Mutating a helical minibinder against Corynebacterium phosphoglycerate mutase

The target was the 2,3-diphosphoglycerate-dependent phosphoglycerate mutase of Corynebacterium, the glycolytic enzyme that interconverts 3- and 2-phosphoglycerate. The site was a surface of helices and neighboring loops, with hydrophobic side chains set among acidic residues and arginines.

The target sequence was: MTGRLILVRHGETTANIRHSLDTRPPGAPLTERGRNQAIEVGRRLAELVGAADGHPGRLTGVHTSEAVRARTTGALLVESLEKHAGLAAGTVPVTTRPGLHEFSAGDLEDLTDITSIETFRAAHLAALAGDPSGMTPGGENITTFLGRYRPVIEGVVLREMALRADGDAIVVAHASAMRLFARHATGIAVEDAHPLPNTGLIVMEPGDAPFGRWRLVSWDHRPESVA

The starting minibinder, 78 residues long, was: GLTDDEEERLEQTQAELAELYRSGAPNAEIVALLAGFMAQIPPDKQREANDELVPFQDMMEEEVLEERRRRRDRRRGQ

A model of the two together, with the target as the first chain:
């Protein structure tokens, strides 16, 4: 039986609304909609991990990046999951883990103009493809990004998840970071590494597989829209 | 808001952007098109124009990824 690593994008923030490149902690807070998204995904996650009838199911813990938006999303989703499952408040541990913040915008941090956003998008797409030249000025590339992400996921989160056979772990993180990590962890094609909605999930089964060969279980993506 | 002329320029820019994204154009060409359009917009309207282009860019990324998947699937079906 293989445990699942469940990545969750934080809820909507004020920076999302204004199209700000908000990558460095602590960052912008959730909107009211973002808070509601976190509550709703908590119910969905309870069902996914089998938390019900006073039992946490497969869930071993929730981990968050240092960003306020991730910490708030984590707290709200756990509270919602616990209520849905009939668990006492505080049953599921929630822990902040340094190093899980968003793919760095570097010198483009906090900018909102379309050319800065396009420059970040291009750097991110190159990093998705494994191209180390994919980097904004003052930012990071895929090598630096994985160098900070992998030790936390593999050395802390998965180790704690494995203390229970078939255990699930939830990590609340960020759209660009989650796409980068999951694409490289699973080896899926770049075109399958979909953009994520707020509170969208990526579910993987690492098992005993080496990095690059993890099984992808599911990857949420936005419905196509032109309106 | 944008004038009728500015809306027409925006629509033309979106059409040209779509072509660049679909053809896999270098980032420098995309940035140049965006910068050129924004330079034609009065400073007090640049935020509005920007707010129109950001969701369009997101939509185009998803469309390009989906088209690449369709091409891959057709090749595998042959």

All structures and outcomes here came from computation, and none was measured in an experiment. Each design was made from the best one so far, which I call the template, and compared with it.

In the starting model, the binder's first two helices gathered around target Ile114 and Glu118. Its third helix touched the same area and ran on toward target Glu191 and Asp192.

The first design carried Leu65Phe, in the third helix, where the leucine had rested against target Glu191. The mutation was predicted to strongly disfavor complex formation. No reliable bound arrangement emerged, so there were no new contacts to explain the result. Phenylalanine is bulkier and flatter than leucine, but one result could not show whether the ring itself was at fault.

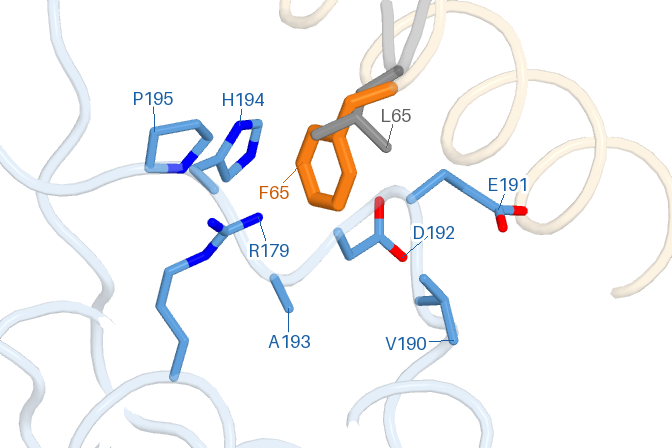
Leu65Phe laid onto the template's pose near target Val190, Glu191 and His194, with the old side chain in gray, the new one in orange and target residues in blue. Here and below, any dashes link polar atoms that lie close in one sampled model; the description keeps to bonds found in a majority of the models.

Next came Val54Thr with Arg69Ser, both in the third helix. Val54 had touched target His19, while Arg69 had lain along target Glu191 and hydrogen bonded to its backbone and to His194. Going by the prediction, the pair left the binder holding the target far less tightly. The model could not place this variant with confidence. Serine was probably too short for the arginine's hydrogen bonds, and threonine put a hydroxyl where a methyl group had been, but their effects could not be separated.

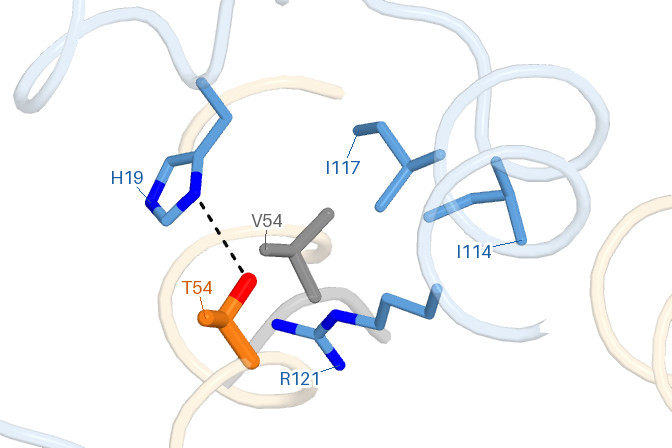
Val54Thr with target His19, Ile114, Ile117 and Arg121.

Leu53Met and Gln57Lys changed third-helix residues that both leaned on target Ile114. Gln57 also touched target Arg121 and hydrogen bonded to Glu118. Against the template, this variant lost heavily on predicted affinity, and its position on the target was uncertain. A lysine might seem a good partner for Glu118, but it would also bring positive charge close to Arg121. That, or the more flexible methionine, may have been the problem.

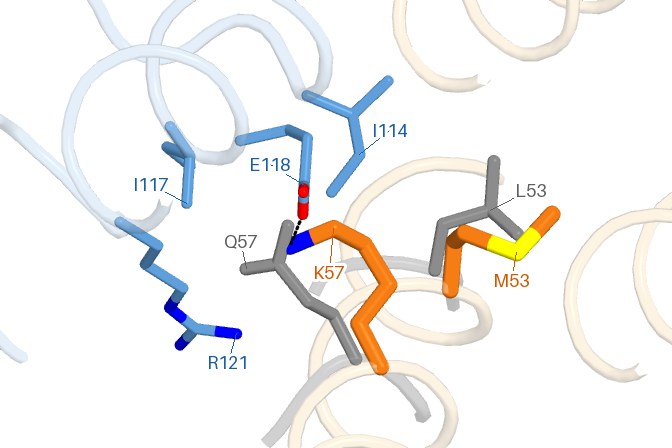
Gln57Lys and Leu53Met with target Ile114, Ile117, Glu118 and Arg121.

Gly77Thr sat in the binder's C-terminal tail, where the glycine had no lasting contact with the target. For this mutation, computed binding stayed about level with the template. The threonine found no steady partner either, as might be expected so far from the site, although binder Val31 lost its contact with target Glu118. The mutation was not kept.

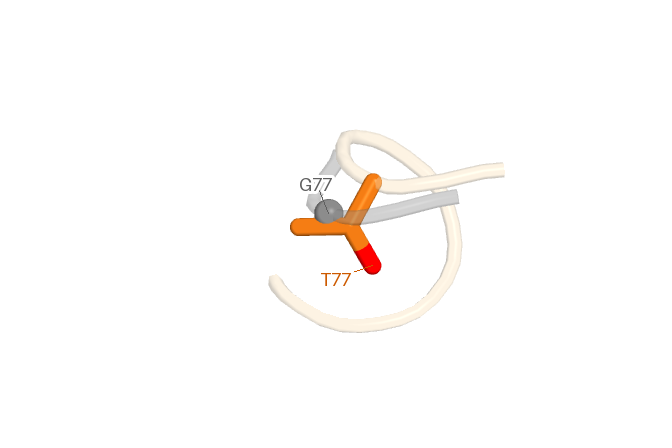
Gly77Thr, with no target residue near enough to be drawn.

Asn50Phe replaced a third-helix residue that hydrogen bonded to the backbone of target Thr112 and Ile114 and nestled against Asp113 and Ile114. Of the two, template and variant, the better predicted binder was the template by a wide margin. The variant gave no trustworthy complex. A phenyl ring cannot make the hydrogen bonds that an amide offers to exposed backbone, and it may also have been too large for the space.

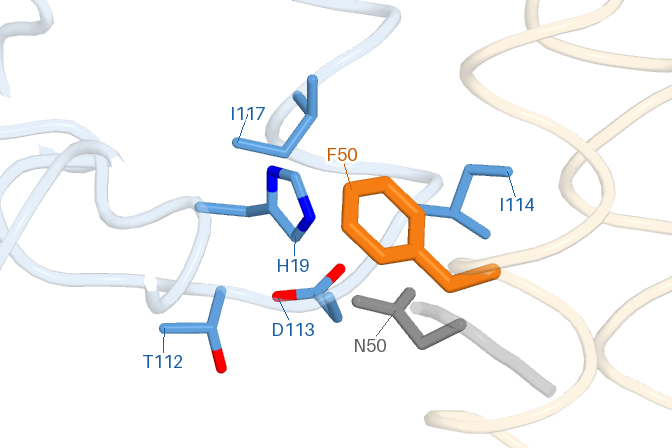
Asn50Phe with target His19, Thr112, Asp113 and Ile114.

Another design combined Met59Arg with Leu65Phe. In the third helix, Met59 had touched target Val226, and Leu65 had touched Glu191. In silico, affinity declined sharply relative to the template, and no dependable pose was found. Since Leu65Phe had done similarly on its own, the result said little about Arg59 except that it provided no rescue.

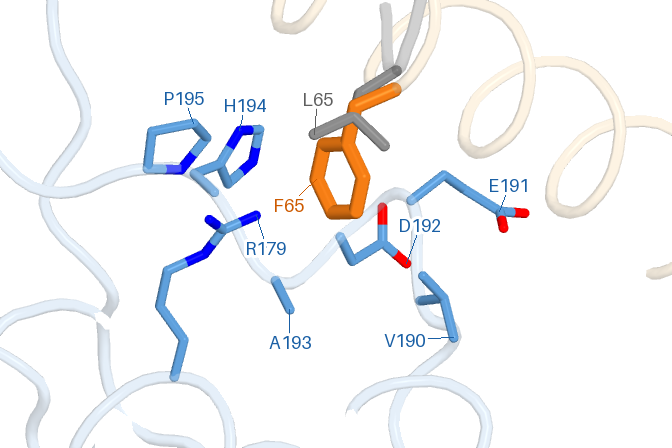
Leu65Phe from the design with Met59Arg, overlaid on the template's pose near target Arg179, Glu191 and His194.

Val31Lys was then paired with Leu65Phe. Val31, in the second helix, had sat against target Thr115 and Glu118, while Leu65 met Glu191 in another part of the site. Together, the mutations were predicted to strongly favor complex formation, and this design became the template.

Lys31 kept the contact with target Glu118 and added a hydrogen bond to Thr119. Phe65 reached target Leu125 and Val190 as well as Glu191. Elsewhere, binder Asp51 gained a hydrogen bond to target His19, while binder Asn50 lost its contacts with Asp113 and Ile114. Because Leu65Phe alone had fared badly, Val31Lys made the difference in that background. Perhaps a long, positive side chain beside an acidic patch settled the binder enough for the ring to use the hydrophobic surface nearby. Val31Lys was never tried alone, so the ring's share of the gain remained unknown.

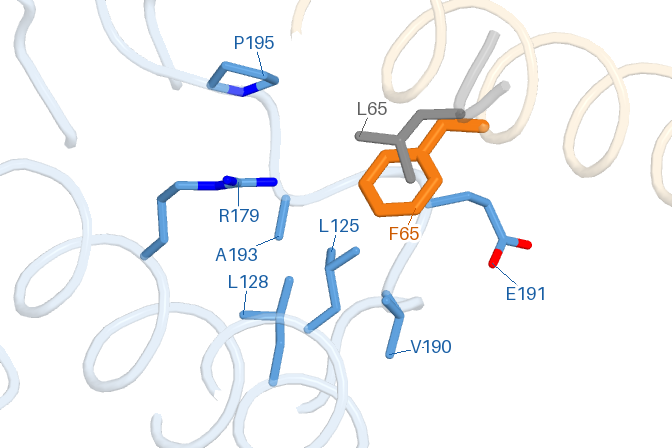
Leu65Phe from the design with Val31Lys, among target Leu125, Leu128, Val190 and Glu191.

Glu66Ala changed a third-helix glutamate that lay close to target Glu224. Probably, the mutation left the binder gripping the target more tightly, with a clear gain in the prediction. Ala66 made no steady contact itself, but binder Glu62 recovered the salt bridge to target Arg222 seen in the starting model, and Phe65 now also touched target Leu128 and Ala193. Removing the repulsion between like charges likely let this part of the helix sit more closely. Ala66 joined Lys31 and Phe65 in the template.

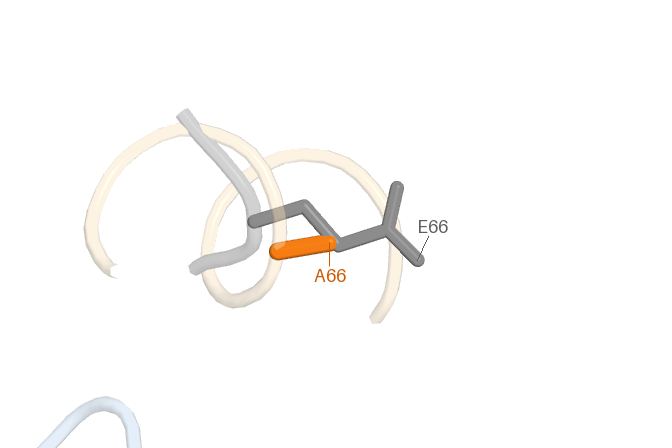
Glu66Ala, with no target residue within drawing range.

Tyr21Asn and Leu34Tyr came next. Tyr21, in the first helix, had hydrogen bonded to target Glu118, and Leu34, in the second, had fitted against Ile114 and Glu118. Against the template, the variant lost by a large margin on modelled affinity and had no well-defined placement. Asparagine may have fallen short of Glu118, or the tyrosine may have crowded Ile114, or both.

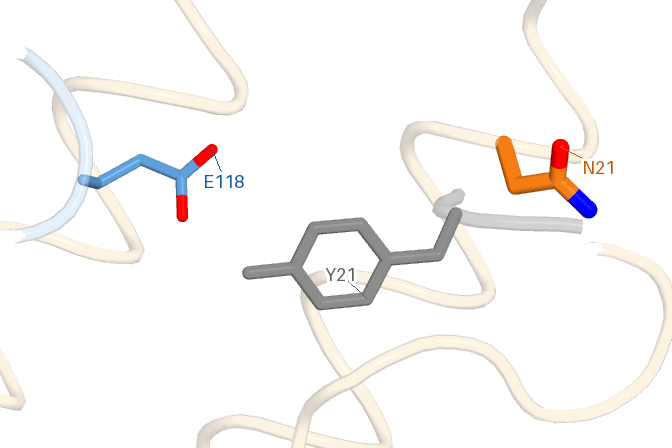
Tyr21Asn superimposed on the template's pose beside target Glu118.

Arg68Met altered a third-helix arginine that lay against target Glu191. With this mutation, predicted binding deteriorated greatly relative to the template, and the model settled on no convincing complex. Methionine keeps a long side chain but has no charge. Although Arg68 had shown no salt bridge, its positive charge may have mattered next to this acidic stretch of the target.

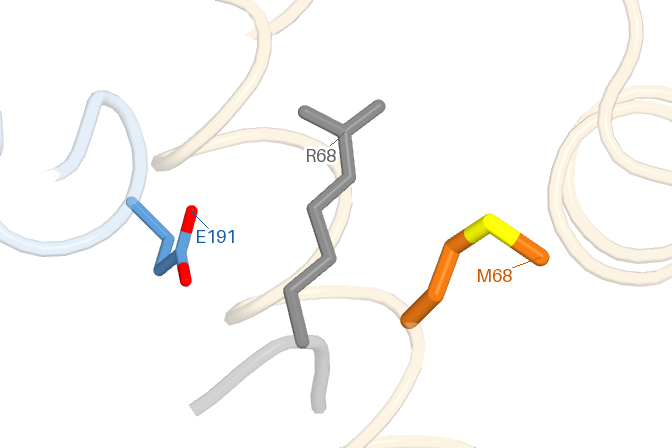
Arg68Met laid onto the template's pose beside target Glu191.

Asn27Ser was tried with Glu61Tyr. Asn27, in the second helix, had hydrogen bonded to target Glu118 and touched Ala122. Glu61, in the third, had formed salt bridges with target Arg121 and Arg179 and touched Leu125. Between template and variant, the far better binder in the calculation was the template. The variant could not be positioned reliably. Tyrosine would give up the charge pairing with the arginines, and serine might not reach Glu118, so either could have contributed.

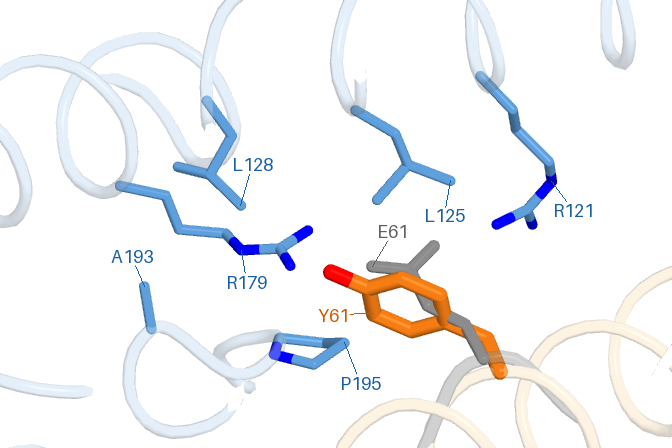
Glu61Tyr overlaid on the template's pose near target Arg121, Leu125 and Arg179.

Asp5Ala and Leu34Met combined a first-helix position that had no steady target contact with the leucine lying on target Ile114 and Glu118. In silico, affinity fell far below that of the template. Ala5 stayed out of the interface, and Met34 touched the same residues as the leucine had. However, binder Asp51 lost its hydrogen bond to target His19, and Phe65 lost contact with target Ala193 and His194, suggesting a small change in how the binder sat.

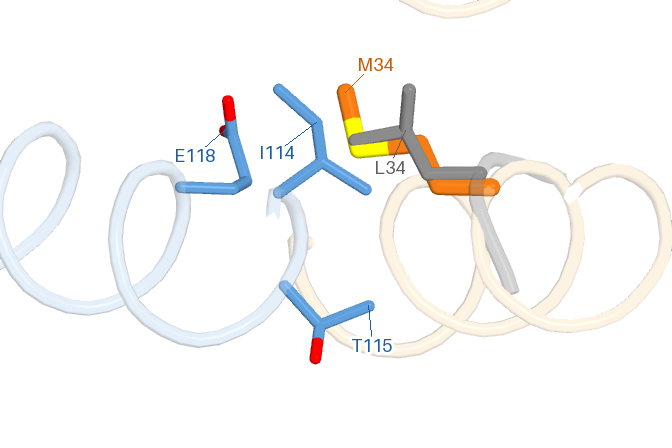
Leu34Met from the design with Asp5Ala, beside target Ile114, Thr115 and Glu118.

Leu34Met was then made alone, at the same contact with target Ile114 and Glu118. It was predicted to strongly disfavor complex formation, so the previous loss did not require Asp5Ala. Methionine again kept the local partners, while binder Arg47 came away from target Arg18 and Phe65 from target Ala193. These changes did not readily explain so large a drop. Leucine's branched shape may have fitted better than a flexible chain touching the same residues.

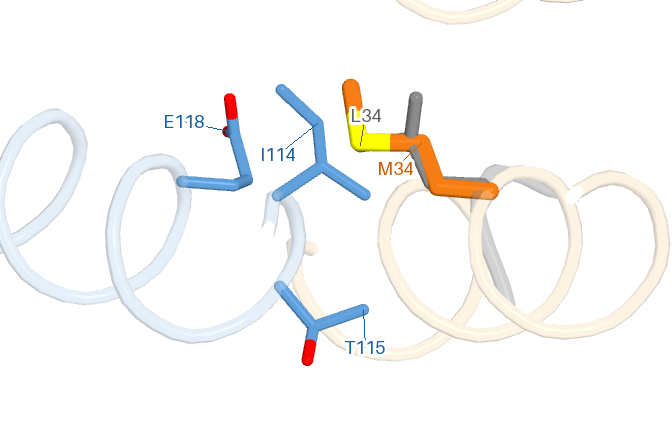
Leu34Met alone, with target Ile114, Thr115 and Glu118.

Leu34Glu and Glu61Gly changed that same leucine along with the glutamate that bridged target Arg121 and Arg179. According to the model, the pair left the binder binding much less tightly, with no credible pose. Glu34 would put negative charge beside target Glu118 and the hydrophobic Ile114. Gly61 would remove the salt bridges and could loosen the helix. Either was a plausible cause.

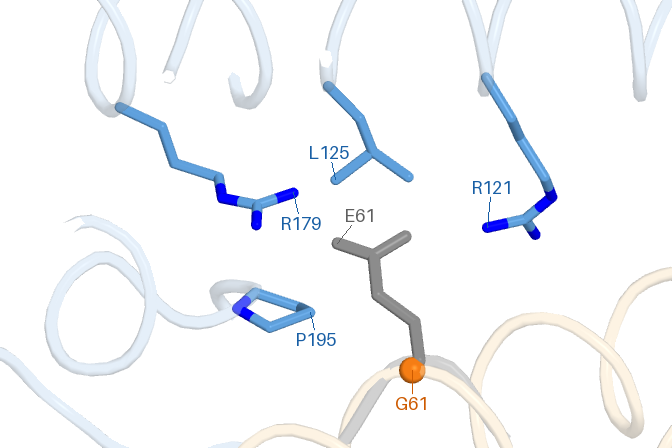
Glu61Gly superimposed on the template's pose near target Arg121, Leu125 and Arg179.

Asn27Trp and Leu34Phe put aromatic rings in the second helix, where Asn27 had met target Glu118 and Ala122, and Leu34 had met Ile114 and Glu118. Against the template, the variant lost badly on computed affinity, and its binding mode was unresolved. The rings may have been too bulky for the gap between binder and target helices, and tryptophan was unlikely to reproduce the asparagine's hydrogen bond.

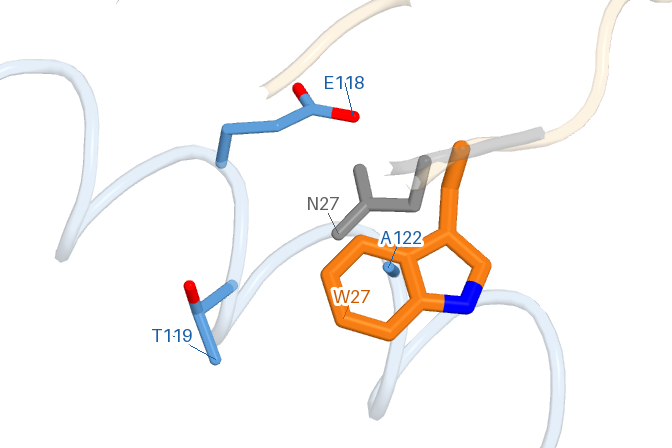
Asn27Trp with target Glu118, Thr119 and Ala122.

Arg72Met replaced an arginine late in the third helix that had formed salt bridges with target Glu191 and Asp192. Here, predicted binding deteriorated steeply relative to the template. Met72 had no lasting contact with the target. Binder Arg47, Glu61 and Phe65 also lost touch with target Arg18, Leu125 and Leu128, respectively. Binder Asn50 regained target Asp113 and the Ile114 backbone, and Phe65 picked up target Pro195, but these gains apparently could not replace the charge pairing.

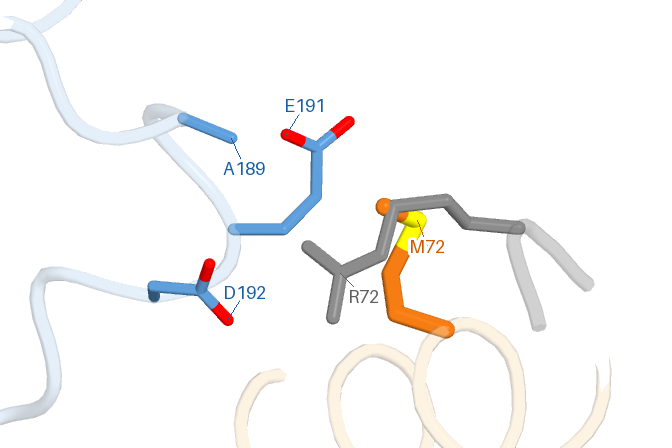
Arg72Met with target Ala189, Glu191 and Asp192.

Asn27Thr was combined with Glu62Gln. Asn27 had hydrogen bonded to target Glu118, while Glu62, in the third helix, had rested on target Pro195 and formed a salt bridge with Arg222. Of the two designs, the template was expected to be much the better binder. The variant shifted on the target, and neither new residue held a steady contact. Binder Glu61 lost target Leu125, and Phe65 lost Leu128 and Ala193. Both mutations looked mild, but the shorter reach at 27, the missing charge at 62, or both may have let the binder move.

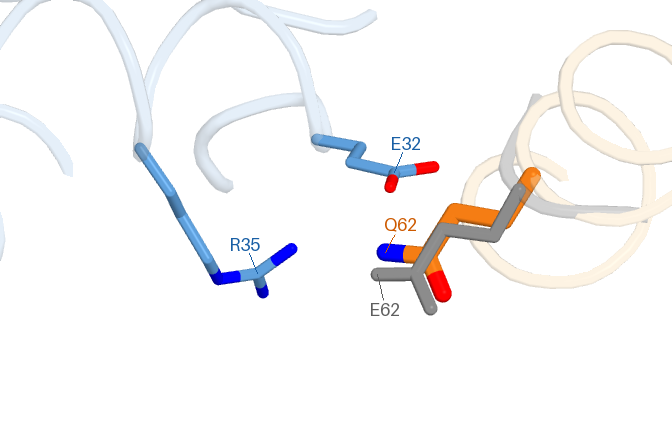
Glu62Gln with the template laid onto the variant's pose, near target Glu32 and Arg35.

The best design overall carried Val31Lys, Leu65Phe and Glu66Ala. It was predicted to bind far better than the starting design, and its interface was modelled with confidence.

Its sequence was: GLTDDEEERLEQTQAELAELYRSGAPNAEIKALLAGFMAQIPPDKQREANDELVPFQDMMEEEVFAERRRRRDRRRGQ

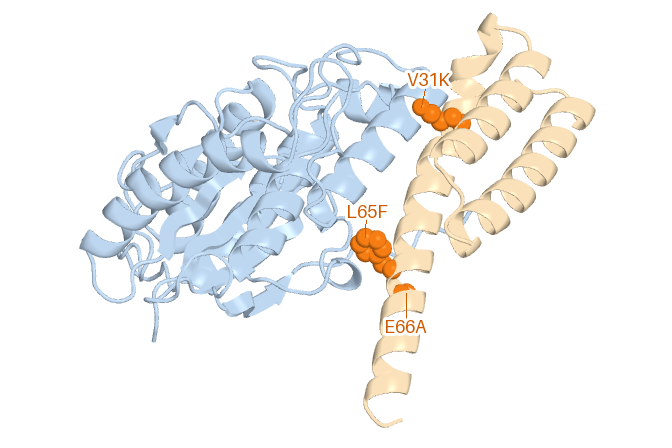
The whole final complex, with the target in pale blue, the binder in pale orange and the side chains of Lys31, Phe65 and Ala66 as orange spheres.

Around target Ile114 and Glu118, the predictions favored close aliphatic packing bordered by hydrogen bond donors. Binder Leu34, Met38 and Leu53 covered Ile114, while Tyr21, Asn27 and Gln57 hydrogen bonded to Glu118 and Asn50 to the backbone of target Thr112. Single mutations supported leucine at 34 and the small amide at 50, whereas the evidence for the others came from paired mutations or contacts alone. Lysine at 31, reaching target Thr119, was favored together with phenylalanine at 65, which lay on target Leu125, Leu128 and Val190. The ring did well only when that lysine was present.

Along the rest of the third helix, the predictions favored complementary charge. That meant acidic side chains at binder positions 58, 61 and 62, facing target Arg121, Arg179 and Arg222, and arginines at 68, 69 and 72, facing the target's Glu191 and Asp192 patch. A small neutral residue suited position 66. The things to avoid were an acid there near target Glu224, uncharged replacements for those arginines, a bulky ring at 50, and even a seemingly conservative change to Leu34.